Researcher: The target is the protein component of ribonuclease P: MRVRSGKHFERAYRQGSRARAEQLLVVAMENGLGTTRLGLSVGKRIWKHAHRRNRVRRVFREAFRLTYQDLPEGVDLILIPASSQLEPDLEQVKRELVMLAHKAHQRLLQKQAESEDPA

The starting nanobody, numbered sequentially along its chain, is: QVQLVESGGGLVQAGGSLRLSCAASGRSLSTYSMGWFRQAPGKEREFVAAITRRTGYPYYADSVKGRFTISRDNAKNTVYLQMNSLKPEDTAVYYCAAARRGFLGDGPDRYDYWGQGTQVTVSS

Predicted structure:
Amino acid sequence: MRVRSGKHFERAYRQGSRARAEQLLVVAMENGLGTTRLGLSVGKRIWKHAHRRNRVRRVFREAFRLTYQDLPEGVDLILIPASSQLEPDLEQVKRELVMLAHKAHQRLLQKQAESEDPA
Amino acid sequence: QVQLVESGGGLVQAGGSLRLSCAASGRSLSTYSMGWFRQAPGKEREFVAAITRRTGYPYYADSVKGRFTISRDNAKNTVYLQMNSLKPEDTAVYYCAAARRGFLGDGPDRYDYWGQGTQVTVSS
């Protein structure tokens, strides 16, 4: 499941909650659906060489596919390389993705609870 | 429905080790993310460790990293908590918990099934 719009990325960045580790930054936002969706933020502005950019995207997409059933339900997850020089490692990205997705989701839930107006 | 039974608790001196087991029946553990929690008298239930259902990735509370190891053996339908370098602060009732929906973090509310607990007492 993939998020495809640049406007989705902007909204997720402003309104979502995030977590970061060595190779990966994850932004999470609730999507109101029964599925979890992937967004990749690996843009040409920062990643000028297409083969490097495509390698990062391929590894991130594969990590998402292989860990899908361990990810939080009903969120959009925007995956961002932690550095512009990342040489991604699939097994490390998989471990970070699972940890960061749940951490970002927990932060999102806390943020929503804190913004609730008491009756 | 899954039923969880913890064992392996007991009294141990500080610096010692214990291995807790959580045996599951009714359903295969391969469908659950699993966690260990603990509760000392007068305190809230505290996250200790978790392991994902598919990838088998372990996660730990900061207070136990490097000392405790969670593992699973799906063939024996059992989850383990190896506890090394035990401290008096580790004294608590330890609970095994299972979650159906993805990997769960450190919140007890995200776990659907719980065991009855096993007492661990670490003496000075």

Modeller: All structures and effects on binding here come from computational prediction, not laboratory measurement.

Researcher: What does Y59W+D106K do to the nanobody?

Modeller: It is predicted to impair binding. In CDR2, Y59 hydrogen-bonds to the target's backbone at R95 and M99 and rests against V98 and M99. In CDR3, D106 hydrogen-bonds to target Q106. The mutant has no reliable placement, and either the larger ring or the reversed charge could be responsible. The starting design remains the reference for comparison.

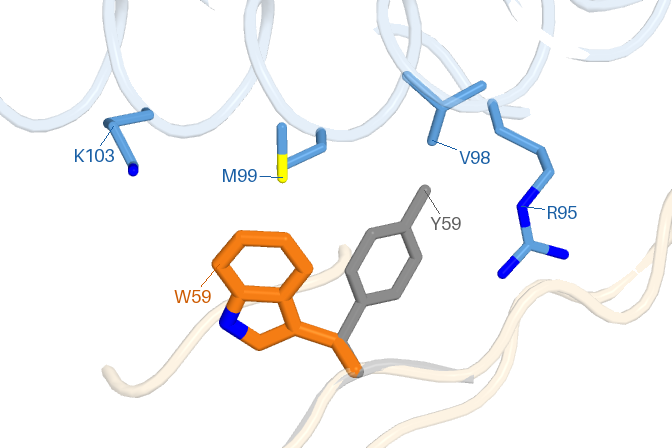
Y59W is overlaid on the reference pose near R95, V98, M99 and K103, with the old side chain gray, the new one orange and target residues blue. Here and below, any dashes link polar atoms that lie close in one sampled model; a bond that most other predictions lack is treated as absent in the text.

Researcher: And D106S+R110D?

Modeller: That pair is computed to be unfavorable. It replaces the aspartate bonded to target Q106 and reverses the charge of CDR3's R110, which skims target H102, H105, Q106 and L109. The pose is too uncertain to reveal new contacts.

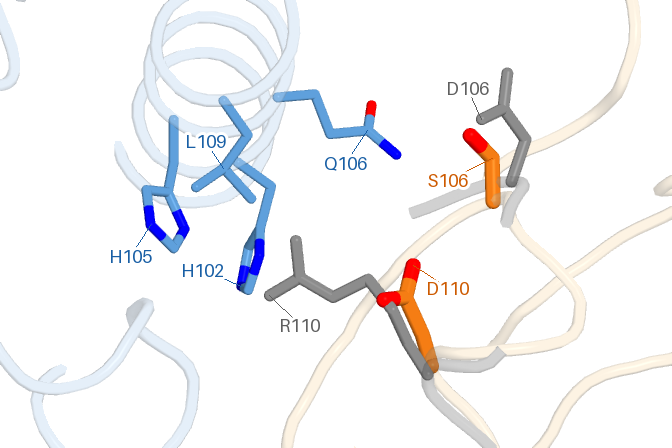
R110D and D106S are overlaid on the reference pose beside target H102, H105, Q106 and L109.

Researcher: What about L104I, in CDR3?

Modeller: L104I is predicted to be beneficial and becomes the reference. Leucine only grazes target H102, whereas isoleucine settles against it, perhaps because branching nearer the backbone fits this helix surface better. In CDR2, T52 gains a hydrogen bond to target D70 and T55 nestles against D70, while R53 loses its bond to the backbone of target Q69.

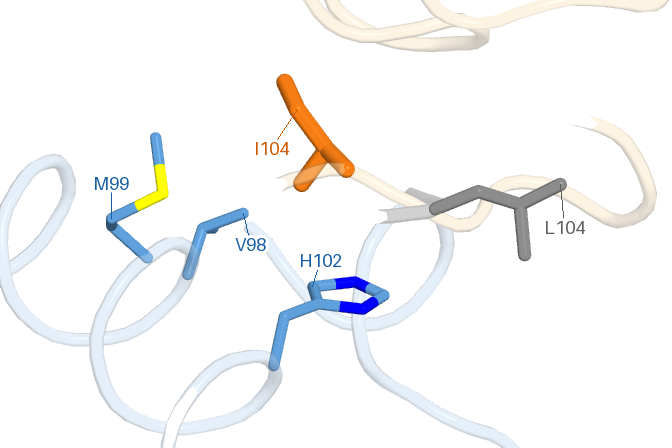
L104I is shown with target V98, M99 and H102.

Researcher: How does R54T+D106Y compare?

Modeller: It is predicted to be deleterious. In CDR2, threonine keeps the backbone bond to target D70 and adds a hydrogen bond, but gives up arginine's packing against Q69 and D70. Tyrosine leans on target Q106, where the reference's aspartate only brushes M99. The pose shifts: binder R101 forms a salt bridge with target E73 and I104's backbone bonds to H102, but T52 loses its bond to D70 and Y59 its hold on R95. The CDR2 losses may outweigh those gains.

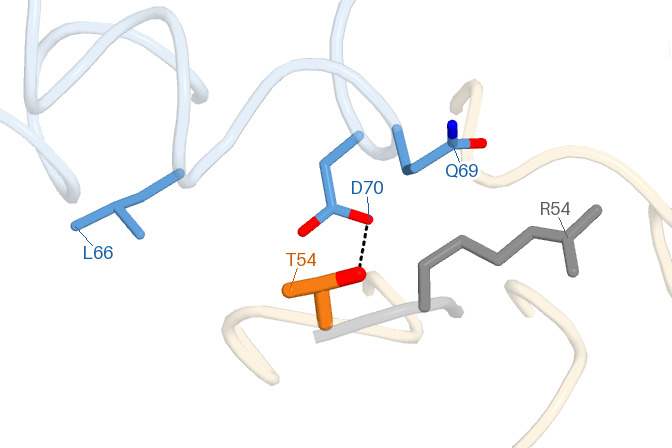
R54T is shown beside target L66, Q69 and D70.

Researcher: And D106L by itself?

Modeller: The prediction is that it impairs binding, with no dependable pose. Aspartate's slight contact with target M99 hardly explains this, though a negative charge may suit a spot near target K103.

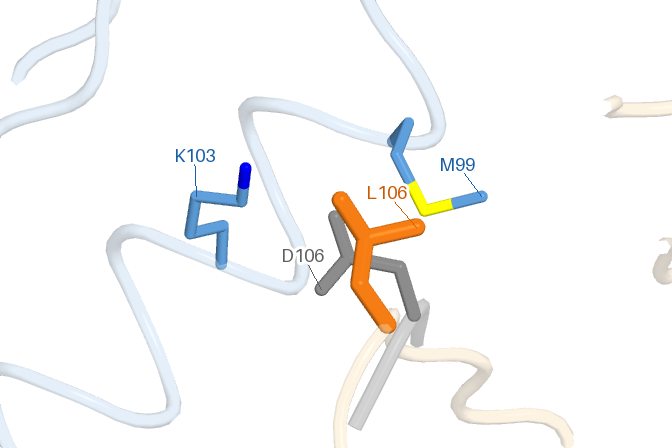
D106L is overlaid on the reference pose near target M99 and K103.

Researcher: What happens with F103I, in CDR3?

Modeller: F103I is computed to be strongly unfavorable. Phenylalanine makes only glancing contact with target H102, yet the mutant cannot be placed with confidence. The ring may help shape the loop, but the contacts don't account for so large an effect.

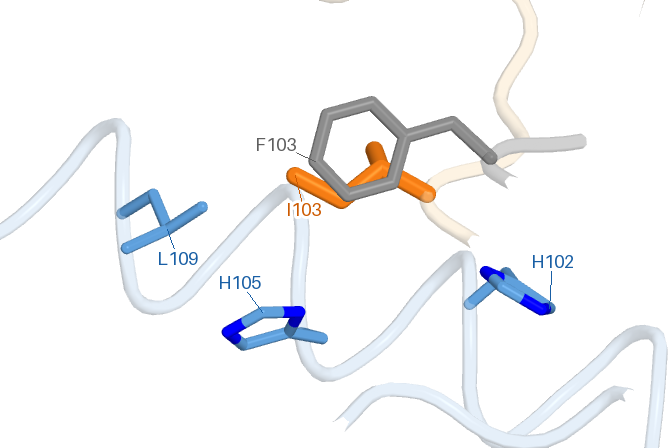
F103I is shown with target H102, H105 and L109.

Researcher: What about Y57G+D109L?

Modeller: Together they are predicted to impair binding severely, leaving the pose unresolved. CDR2's Y57 lies against target K94 and hydrogen-bonds to it, and glycine has no side chain for either job. CDR3's D109 makes no lasting contact, but its replacement could still contribute.

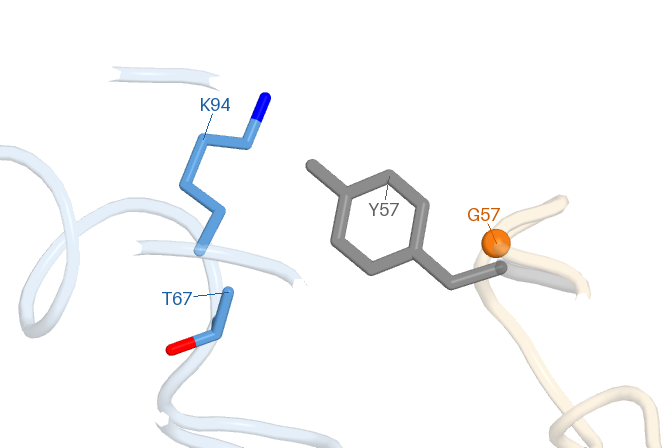
Y57G is overlaid on the reference pose near target T67 and K94.

Researcher: How does R110D fare alone?

Modeller: It is predicted to be deleterious. The reference's arginine lies against target Q106, while the mutant's placement is uncertain. A short, acidic side chain probably suits this stretch of helix less well.

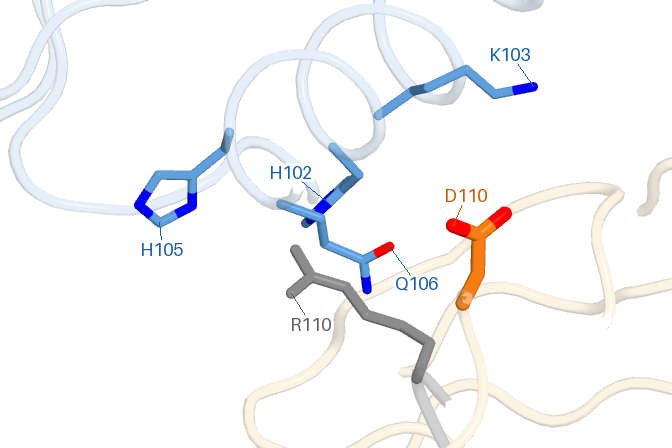
R110D is shown with target H102, K103, H105 and Q106.

Researcher: And Y57R+D106K?

Modeller: This mutant is computed to be highly unfavorable and lacks a trustworthy pose. It removes the ring against target K94 and the aspartate near M99. Both changes bring positive charge toward target lysines, so repulsion is plausible, though their effects can't be separated.

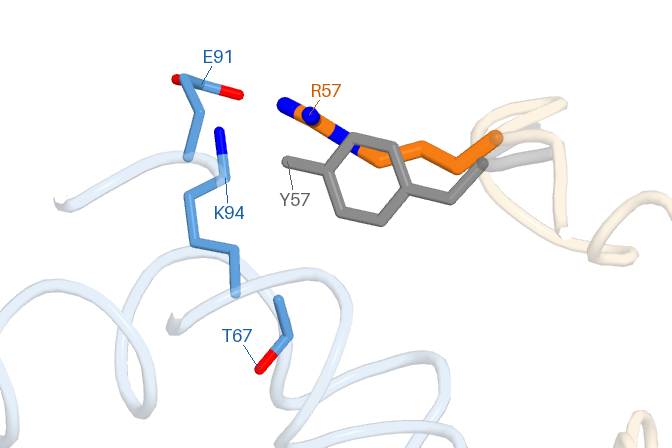
Y57R is overlaid on the reference pose near target T67, E91 and K94.

Researcher: What does I104D do?

Modeller: It is predicted to impair binding greatly, and no clear pose emerges. Isoleucine sits against target H102, near the hydrophobic V98 and M99. Shielding a carboxylate from water there would likely be costly.

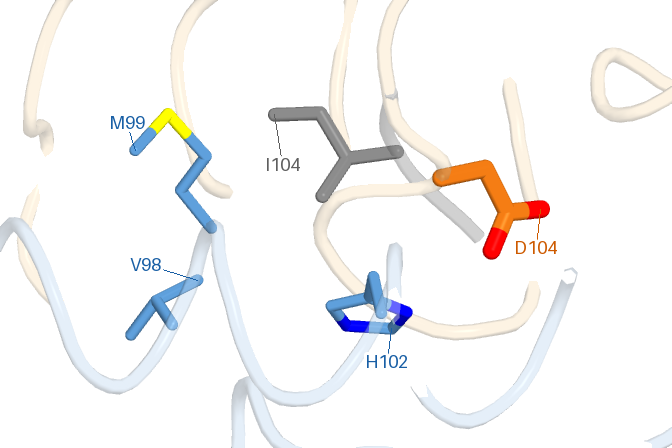
I104D is shown with target V98, M99 and H102.

Researcher: What about Y57W?

Modeller: Y57W is computed to be unfavorable. Tryptophan stays aromatic but is bulkier than the tyrosine that rests against and bonds to target K94. It may fit poorly, though the pose is too doubtful to tell.

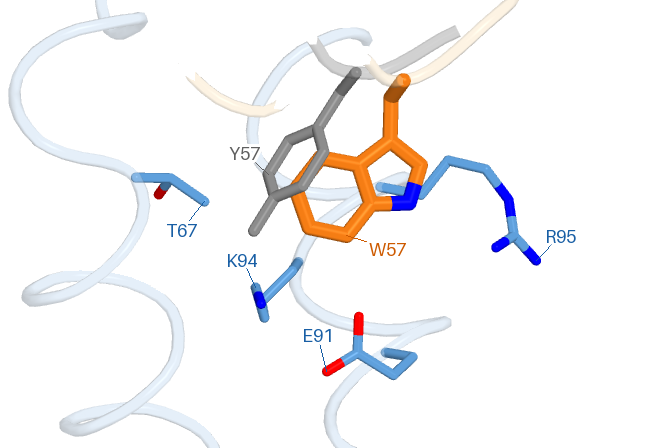
Y57W is shown with target T67, E91, K94 and R95.

Researcher: And T52V+T55S?

Modeller: The pair is predicted to be markedly deleterious, with no settled pose. Both threonines contact and hydrogen-bond to target D70. Valine lacks the hydroxyl and serine the methyl group, so either could loosen that grip.

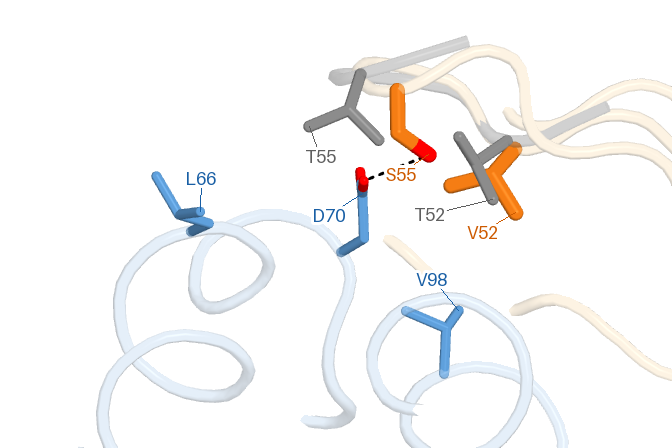
T55S and T52V are shown with target L66, D70 and V98.

Researcher: How about P58A+F103Y?

Modeller: It is predicted to improve binding and becomes the reference. Where phenylalanine grazes target H102, tyrosine hydrogen-bonds to target Q106. Binder R101 gains a salt bridge with E73, and R53 regains its bond to the Q69 backbone. Meanwhile T52's bond to D70 goes, as does the packing of T55 against D70 and Y59 against R95. The new hydroxyl may help, but so might removing CDR2's proline, although position 58 has no steady target contact before or after.

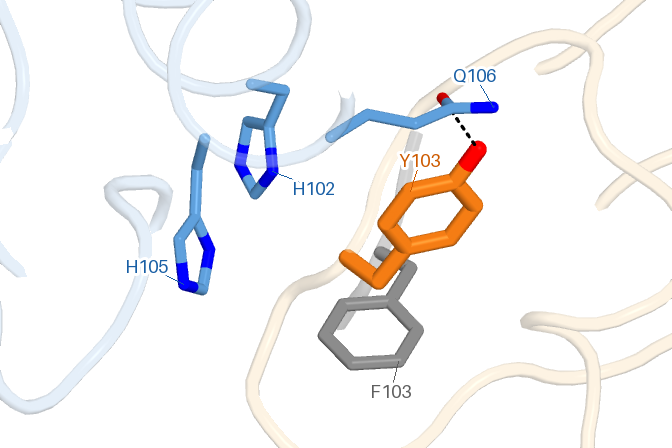
F103Y is shown with target H102, H105 and Q106.

Researcher: What does S33A do, in CDR1?

Modeller: S33A is computed to be favorable and is carried forward. Neither serine nor alanine consistently touches the target, so the effect is presumably indirect. Binder Y59 gains contact with target V98, while R53 loses its bond to the Q69 backbone.

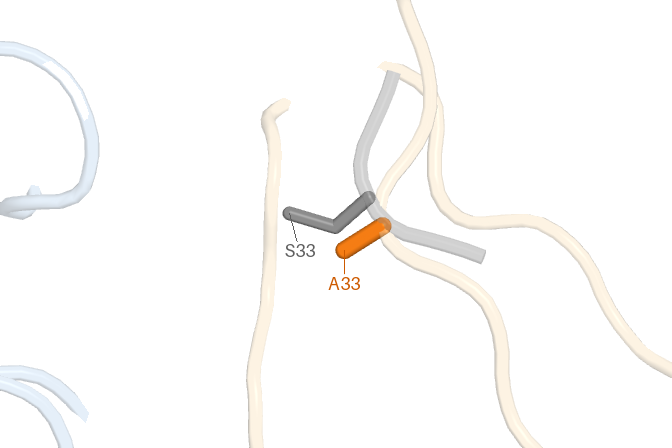
S33A is shown with no target residue close enough to draw.

Researcher: And R54E+R110T?

Modeller: That combination is predicted to impair binding. Glutamate keeps R54's contacts with target Q69 and D70, and threonine keeps R110's packing and hydrogen bond with target Q106. Binder Y59 loses contact with V98, but the contacts otherwise explain little. A negative charge beside D70 may be a liability.

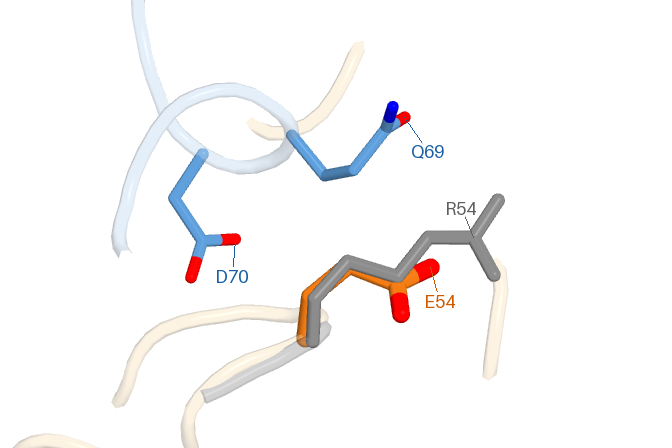
R54E is shown beside target Q69 and D70.

Researcher: What about T55L+Y57F?

Modeller: It is predicted to be beneficial and becomes the reference. Leucine gives up threonine's side-chain bond to target D70, keeps the backbone bond and spreads across T67, Q69 and D70. The reference's Y57 bonds to target E91 and K94 and rests against K94 and R95, whereas phenylalanine lies against T67, K94 and V98. Binder T52 recovers its bond to D70, and Y103 gains contact with target P72 and H105. Broader nonpolar packing seems to outweigh the lost hydroxyls, though neither change can be credited alone.

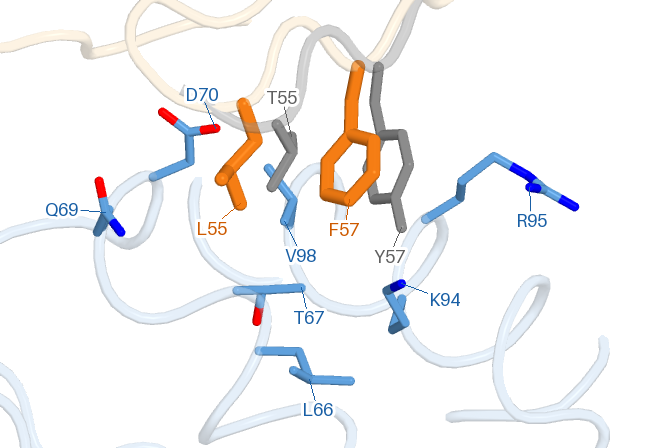
Y57F and T55L are shown with target L66, T67, Q69, D70, K94, R95 and V98.

Researcher: Which design comes out best overall?

Modeller: The one carrying S33A+T55L+Y57F+P58A+F103Y+L104I, which has a confidently modelled interface and is predicted to bind far better than the start: QVQLVESGGGLVQAGGSLRLSCAASGRSLSTYAMGWFRQAPGKEREFVAAITRRLGFAYYADSVKGRFTISRDNAKNTVYLQMNSLKPEDTAVYYCAAARRGYIGDGPDRYDYWGQGTQVTVSS

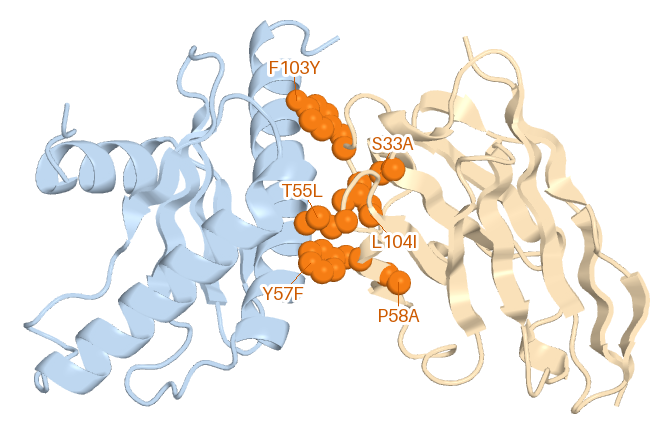
The final complex is shown with the target pale blue, the binder pale orange and the changed side chains as orange spheres.

Researcher: What does this target want from a binder?

Modeller: The predictions favor a CDR2 that surrounds target D70, with a hydroxyl at binder position 52 and backbone hydrogen bonds from R54 and L55. They favor nonpolar bulk at 55 together with a single aromatic ring at 57, covering target T67, K94 and V98. Binder Y59 holds the helix at R95 and M99.

In CDR3, they favor an aromatic at 103 against target P72 and H105, and isoleucine at 104 against H102. Charged residues complete the modelled interface: binder R101 pairs with target E73, D106 pairs with K103, and R110 reaches H102, H105 and Q106.

The single changes to avoid are tryptophan at 57, isoleucine at 103, leucine at 106 and aspartate at 104 or 110. Caution also applies to positive charge at 57 or 106, glycine at 57, tryptophan at 59, valine at 52 and glutamate at 54, though that evidence comes only from paired changes.